Designing a nanobody against a Vibrio tetratricopeptide repeat protein

The surface this nanobody covers is a largely helical face of a tetratricopeptide repeat protein from Vibrio, where hydrophobic side chains lie among polar ones. All structures and effects described here come from computation, and none was measured by experiment.

The target sequence is: MKRALSNKHQFWALHVVATSKQYIGDYDEATSVFIQSQAFATELYLSFSYQHLGKLYVEQGRLKEAESLFNTALNIRKKYDKPLLKASTLKALEGLNALREHGTRSADEP

The starting nanobody is: QVQLQESGGGLVQPGGSLRLSCAASGTIVSKTNMGWYRQAPGKERELVASITDDGVTLYAESVEGRFTISRDNVKNTLYLQMNSLKPEDTAMYYCRDQNTGSWGQGTQVTVSS

Computed backbone of the complex, before any changes:
């Protein structure tokens, strides 16, 4: 089916829109578009959505939910044996923990 | 083979409530990422709500605060509680196993003014 073949394209198109919104500080719209992208995501691609939603939830002060979203992304990335993606998520979790206990920390993106 | 069967749709007045069910076989609902999607006439299918294998829930902005996704591991069933329904919620609602990409056949929800 043509729509099945286009799912990867549609996911990445929405992902680019969402990361662009995130970059310019339109965090509410970025969050909405990352959630939209799940309509087209399978397995590994979900980990990109969950990672970015985790970061945006940090920015909204929803730290417990952000931790869960990062852990979800990490579990997918472990399943697919992606060490660089795993390291990116582990760094995001480290930054979240520092923010919760000792103040603001600069976040690096995957 | 994953099989998903939605039920609980129907006709309801604005402000009403419905609970959709998705009975699953060939997959364990509590161990996979699951979602509810909807498609209104002439529109693209969209995500309504999803729940991760560890229980984190996500909602489309248009339904947040009104809809609740949940699951029952004893019945191996995914739920969507829909409260404060609006005419714009009128759509065919689908259950999906996000890990396998499998879809149910859908259940119609119609909210008439």
């Amino acid at each position: 089916m043509k729509r099945a073949l286009s799912n990867k394209h549609q996911f990445w198109a929405l992902h680019v829109v969402a990361t662009s919104k995130q970059y310019i500080g339109d965090y509410d719209e970025a969050t909405s578009v990352f959630i939209q992208s799940q309509a087209f995501a399978t397995e590994l691609y979900l980990s990109f959505s969950y990672q970015h939603l985790g970061k945006l939830y940090v920015e909204q002060g929803r730290l417990k939910e952000a931790e869960s979203l990062f852990n979800t992304a990490l579990n997918i990335r472990k399943k697919y044996d992606k060490p660089l993606l795993k390291a990116s998520t582990l760094k995001a979790l480290e930054g979240l923990n520092a923010l919760r206990e000792h103040g603001t920390r600069s976040a690096d993106e995957p | 083979q994953v099989q998903l069967q939605e039920s609980g749709g129907g006709l309801v007045q604005p402000g009403g409530s419905l609970r959709l069910s998705c009975a699953a076989s060939g997959t364990i609902v509590s161990k996979t990422n699951m979602g509810w999607y909807r498609q209104a006439p002439g529109k693209e299918r969209e995500l309504v709500a999803s729940i991760t294998d560890d229980g984190v829930t996500l909602y489309a902005e248009s339904v947040e605060g009104r809809f609740t996704i949940s699951r029952d591991n004893v019945k191996n069933t995914l739920y969507l509680q829909m409260n404060s329904l609006k005419p714009e919620d009128t759509a065919m609602y689908y259950c999906r196993d996000q890990n396998t990409g499998s879809w149910g056949q859908g259940t119609q929800v119609t909210v008439s003014s």

Residues are numbered sequentially along each chain, not by an antibody scheme. At the start, the binder's CDR2 residues S50, T52, D54, V56 and L58 meet a patch formed by target Q38, Y50, L53, S68, L69 and T72. CDR1 and CDR3 reach target L46, while the framework rests on target I35 and A39.

1. What does L58Y do in CDR2? Predicted affinity falls sharply. The binder's leucine lies against target Y50 and L53, and with tyrosine there the nanobody cannot be placed reliably. A large ring with a polar tip probably fits this hydrophobic spot poorly.

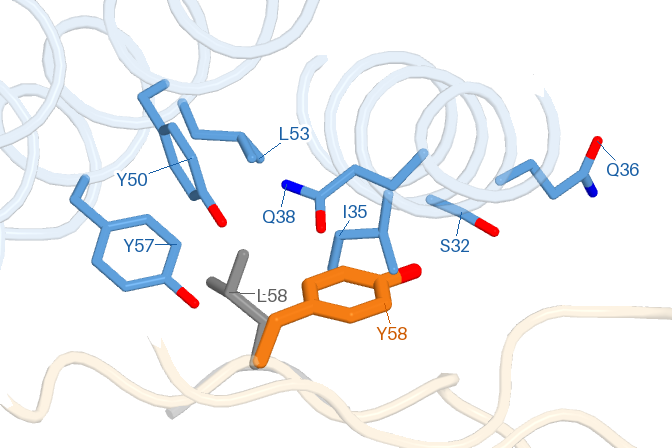
L58Y is overlaid on the earlier pose near target I35, Y50 and L53, with the old side chain gray, the new one orange and target residues blue. Each close-up shows one of several predicted models, with close polar atoms joined by dashes; the description keeps to bonds found in a majority of the models.

2. How does the CDR2 pair T52W/L58T fare? It is far less likely to bind than the starting design, by the model. Binder T52 contacts target Y50 and T72, L58 contacts target Y50 and L53, and the variant has no dependable pose. Tryptophan may crowd one site or threonine may underfill the other, but this trial cannot separate them.

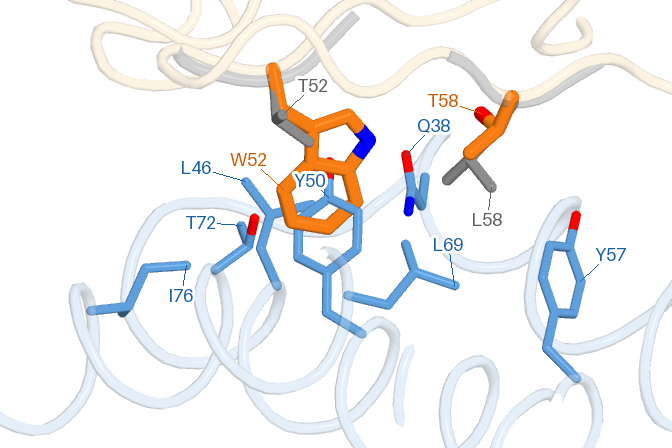
T52W/L58T is laid onto the earlier pose beside target Y50, L69 and T72.

3. What follows from V56A, also in CDR2? The edit is predicted to destabilize the complex greatly. The binder's valine sits against target S68 and L69, and no convincing arrangement emerges with alanine. The two lost methyl groups seem to supply packing that the loop needs.

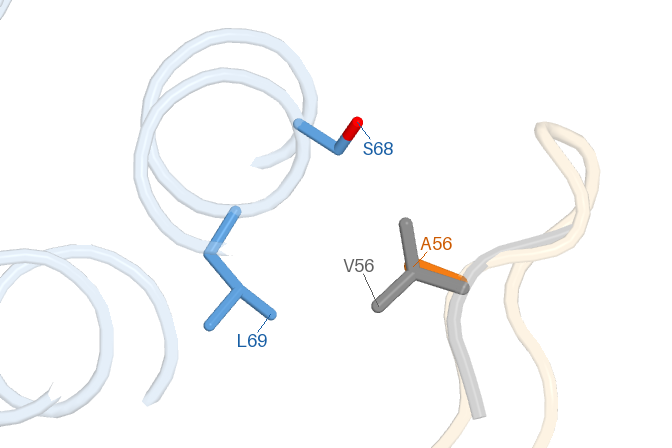
V56A is superimposed on the earlier pose next to target S68 and L69.

4. What is the effect of D53S in CDR2? Predicted affinity rises, and this becomes the best design so far. Neither aspartate nor serine keeps a consistent contact with the target, so direct contacts do not explain the gain. Later trials carry D53S.

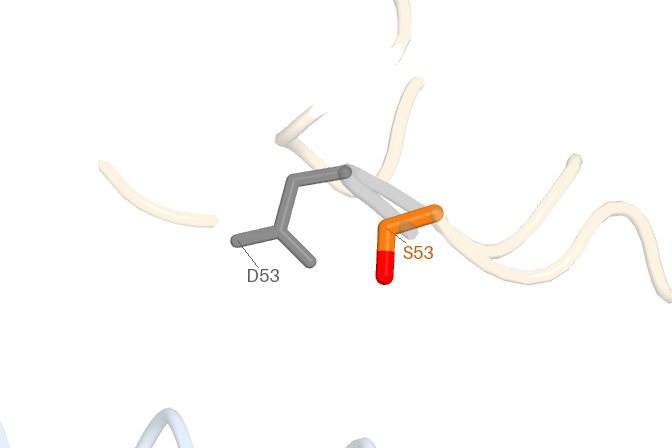
D53S is shown with no target residue close enough to draw.

5. What happens with S50Y in the binder's CDR2? It is expected to reduce affinity severely. In the best design so far, the serine only grazes target Q38 and Y50, and tyrosine leaves the binding mode unresolved. There may be too little room here for a ring.

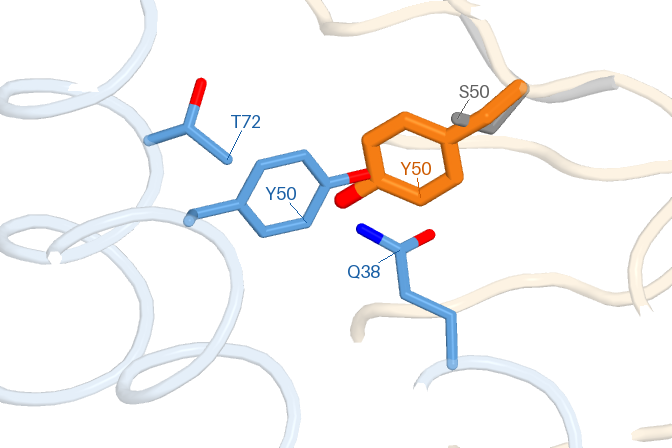
Binder S50Y is laid onto the earlier pose near target Q38, Y50 and T72.

6. How does S50T/L58M/Y59D, all in CDR2, compare? Predicted affinity falls steeply. Beforehand, binder L58 rests on target I35 and Y50, while binder S50 brushes target Q38 and Y50, and binder Y59 brushes target I35. Afterward no pose is trustworthy. Two changes of shape and a new negative charge arrive together, so none can be singled out.

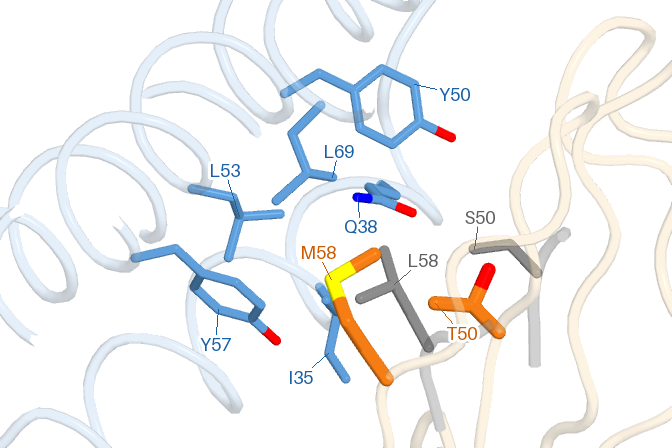
S50T and L58M appear among target I35, Q38, Y50 and L53.

7. What does S50V do by itself? The variant is much less likely to bind, by the model. The serine's light contact with target Q38 and Y50 gives way to an uncertain placement of the whole binder. Like tyrosine and threonine, valine is larger than serine, which suggests that space is limited here.

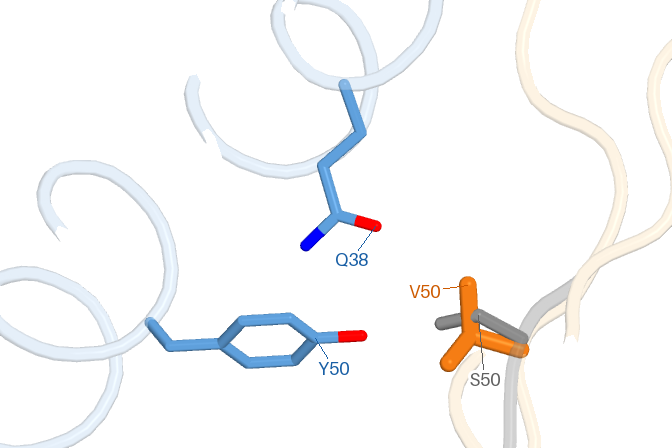
Binder S50V is overlaid on the earlier pose beside target Q38 and Y50.

8. What comes of D54I/N99R, spanning CDR2 and CDR3? The pair is predicted to destabilize the complex strongly. Binder D54 lies against target S68, and the backbone of binder N99 hydrogen-bonds to target K79, but the variant yields no reliable pose. Arginine might be repelled by that lysine, or isoleucine might suit its polar neighbor poorly.

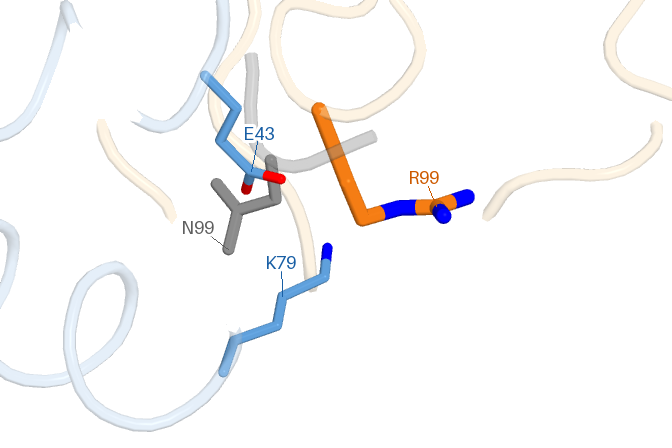
N99R is shown with target E43 and K79.

9. How does the design respond to N33M/R96L/Q98I in CDR1 and CDR3? Predicted affinity falls a long way. Binder R96 hydrogen-bonds to the backbone of target A41, and binder Q98 bonds to target Q38 and Y50 while leaning on L46. Binder N33 only skims target Y50, T72 and I76. The hydrophobic replacements cannot reproduce those side-chain bonds, which may be why the variant finds no settled position.

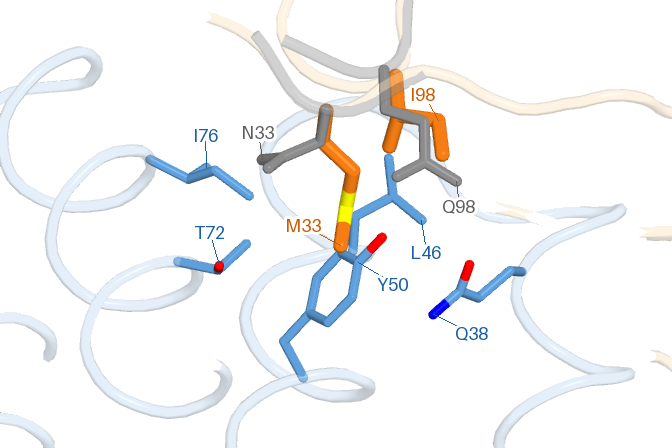
N33M and Q98I are laid onto the earlier pose near target Q38, L46 and Y50.

10. What does Y59I/G101Q do? It is expected to enhance affinity greatly, and both edits join D53S in the best design so far. In CDR3, glycine has no lasting contact, whereas glutamine reaches target T42. Binder position 59, in CDR2, touches target I35 only faintly before and after. The added contact is a plausible cause, although neither edit is tested alone.

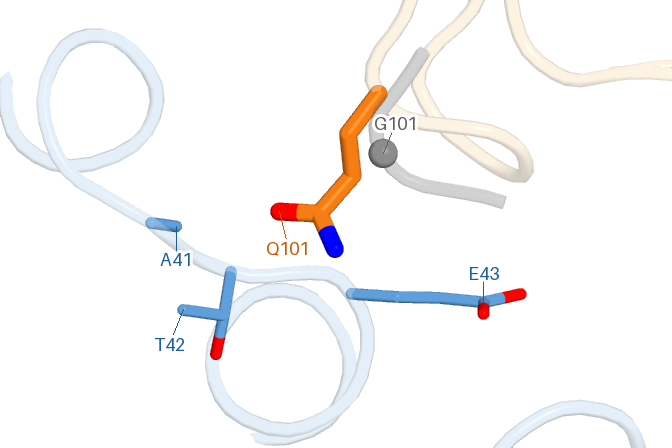
G101Q is shown beside target A41, T42 and E43.

11. What is the result of L58I? By the model, the nanobody is far less likely to bind. Its leucine now nestles among target I35, Y50 and L53, and isoleucine gives no credible pose. The two are equal in size, so the position of the branch probably matters.

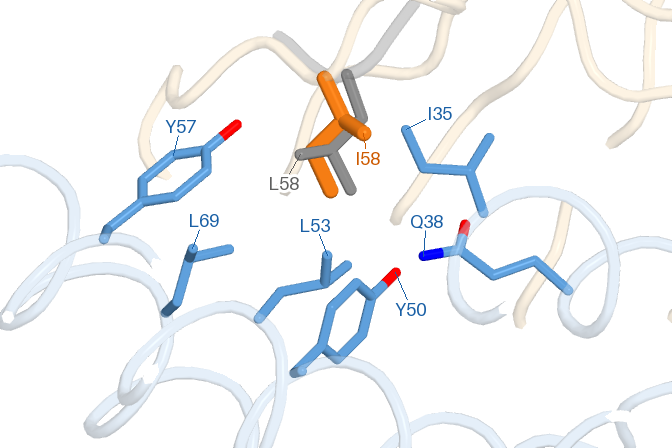
L58I appears among target I35, Y50 and L53.

12. How does Q98Y fare in CDR3? Predicted affinity falls sharply. Tyrosine keeps the contact with target L46 but trades glutamine's hydrogen bonds to target Q38 and Y50 for one to the Q38 backbone. Binder Y37 also gains a bond to that backbone, yet binder N99 loses its bond to target E43 and binder Q101 leaves target T42. The ring seems to disturb the rest of the loop.

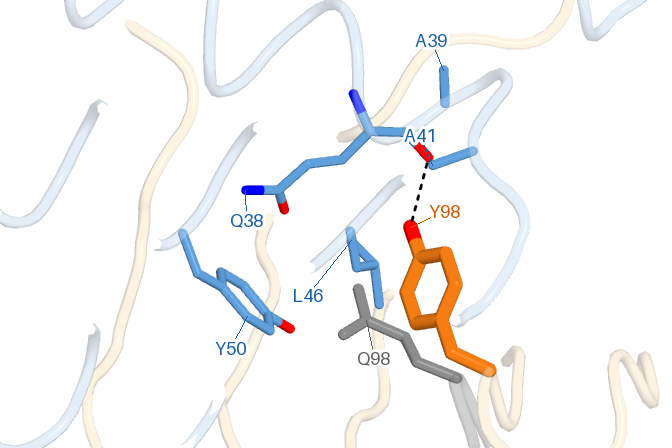
Q98Y is shown with target Q38, L46 and Y50.

13. What does L58Y do now that D53S/Y59I/G101Q is in place? It is again predicted to destabilize the complex severely. Leucine's packing against target I35, Y50 and L53 is replaced by no clear binding mode. The agreement with trial 1 points to a local misfit.

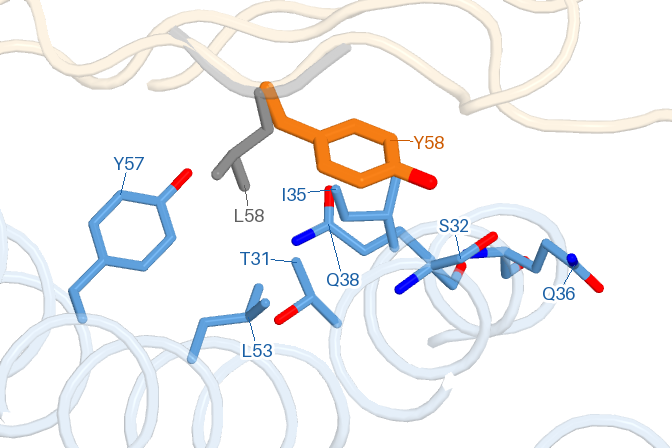
L58Y is superimposed on the earlier pose near target I35, L53 and Y57.

14. What happens with I28T/D54G/T57K, across CDR1 and CDR2? The set is predicted to stabilize the complex, and all three edits enter the best design so far. Binder position 28 has no persistent contact either way, and binder position 57 still just grazes target Y57. Glycine gives up aspartate's hydrogen bond to target S68, keeping only a faint touch. These contacts do not account for the improvement.

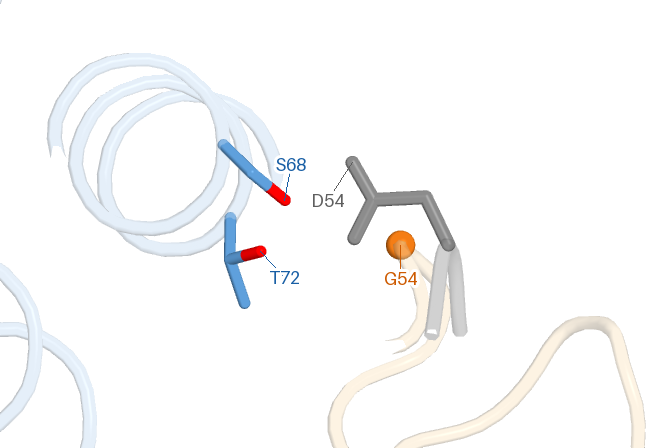
D54G is shown near target S68 and T72.

15. How does L58I behave in this background? It is expected to reduce affinity, though by less than in trial 11. Isoleucine holds on to target I35 but loses Y50 and L53, and the binder's framework E44 loses its hydrogen bond to target Q10. Branching nearer the backbone apparently keeps the side chain from spanning the patch.

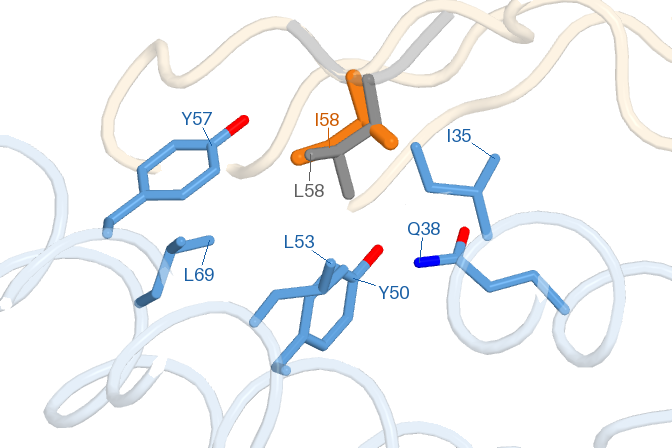
L58I is drawn with target I35, Y50, L53 and L69.

16. What follows from Q98N/N99K/Q101S in CDR3? Predicted affinity falls. The shorter asparagine at binder position 98 still meets target L46 but no longer bonds to target Q38 or Y50. Binder K99 loses the hydrogen bond to target E43 and merely brushes E43 and K79, while binder S101 lets go of target T42. The bond from binder E44 to target Q10 also goes. Any of these losses could contribute.

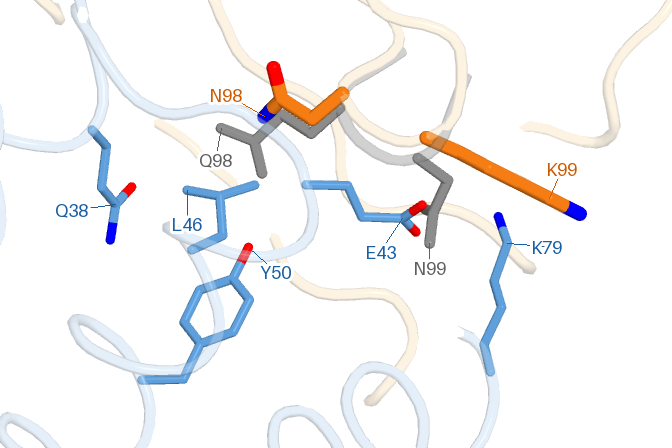
Q98N and N99K appear with target Q38, E43, Y50 and K79.

17. What is the effect of Q98K alone? It is expected to reduce affinity greatly. Lysine retains a hydrogen bond to target Q38 and the packing against L46, but drops the bond to target Y50. Binder E44, S50 and R96 also lose their bonds to target Q10, Q38 and the A41 backbone, respectively. Glutamine's amide can both donate and accept hydrogen bonds, whereas charged lysine only donates, which may unsettle this network.

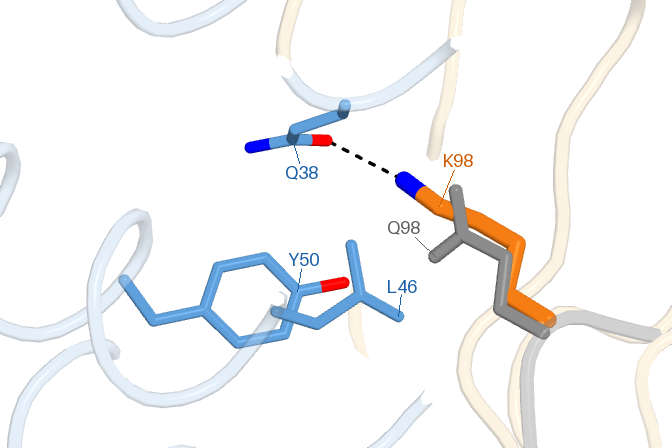
Q98K is shown beside target Q38, L46 and Y50.

18. How does N33T/S53Y/L58F fare in CDR1 and CDR2? This variant is much less likely to bind, by the model. Before the edits, binder N33 rests on target Y50, binder S53 has no regular partner, and binder L58 spans target I35, Y50 and L53. No reliable pose remains afterward. A misfitting ring at position 58 would agree with L58Y, but the other edits may share the blame.

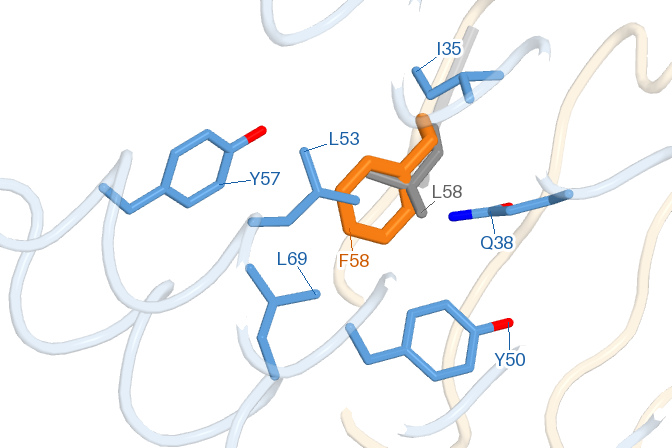
L58F appears among target I35, Y50 and L53.

The best design overall comes from trial 14 and carries I28T/D53S/D54G/T57K/Y59I/G101Q. Its predicted affinity is far above that of the start, and its interface is modelled with confidence.

Its sequence is: QVQLQESGGGLVQPGGSLRLSCAASGTTVSKTNMGWYRQAPGKERELVASITSGGVKLIAESVEGRFTISRDNVKNTLYLQMNSLKPEDTAMYYCRDQNTQSWGQGTQVTVSS

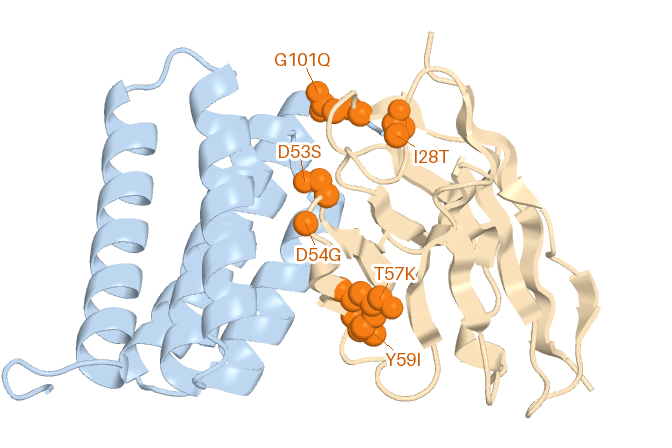
The whole final complex has the target in pale blue, the binder in pale orange and the side chains that differ from the start as orange spheres.

Against this target, the predictions favor closely fitted side chains in CDR2: leucine at binder position 58 across target I35, Y50 and L53, valine at 56 against target L69, and a small serine at 50 bonding to target Q38. In CDR3 they favor polar side chains, above all glutamine at 98, which links target Q38 and Y50 while resting on L46. Binder R96, N99 and Q101 add contacts with the target's A41 backbone, E43 and T42, and binder N33 and T52 flank target Y50, though these five positions are changed only alongside others. The unedited framework extends the interface to target Q10, S32, I35 and A39.

The predictions also prefer serine to aspartate at binder position 53, for no reason evident in its contacts. They argue against rings or isoleucine at 58, alanine at 56, larger side chains at 50, and replacements at 98 that give up its pair of hydrogen bonds.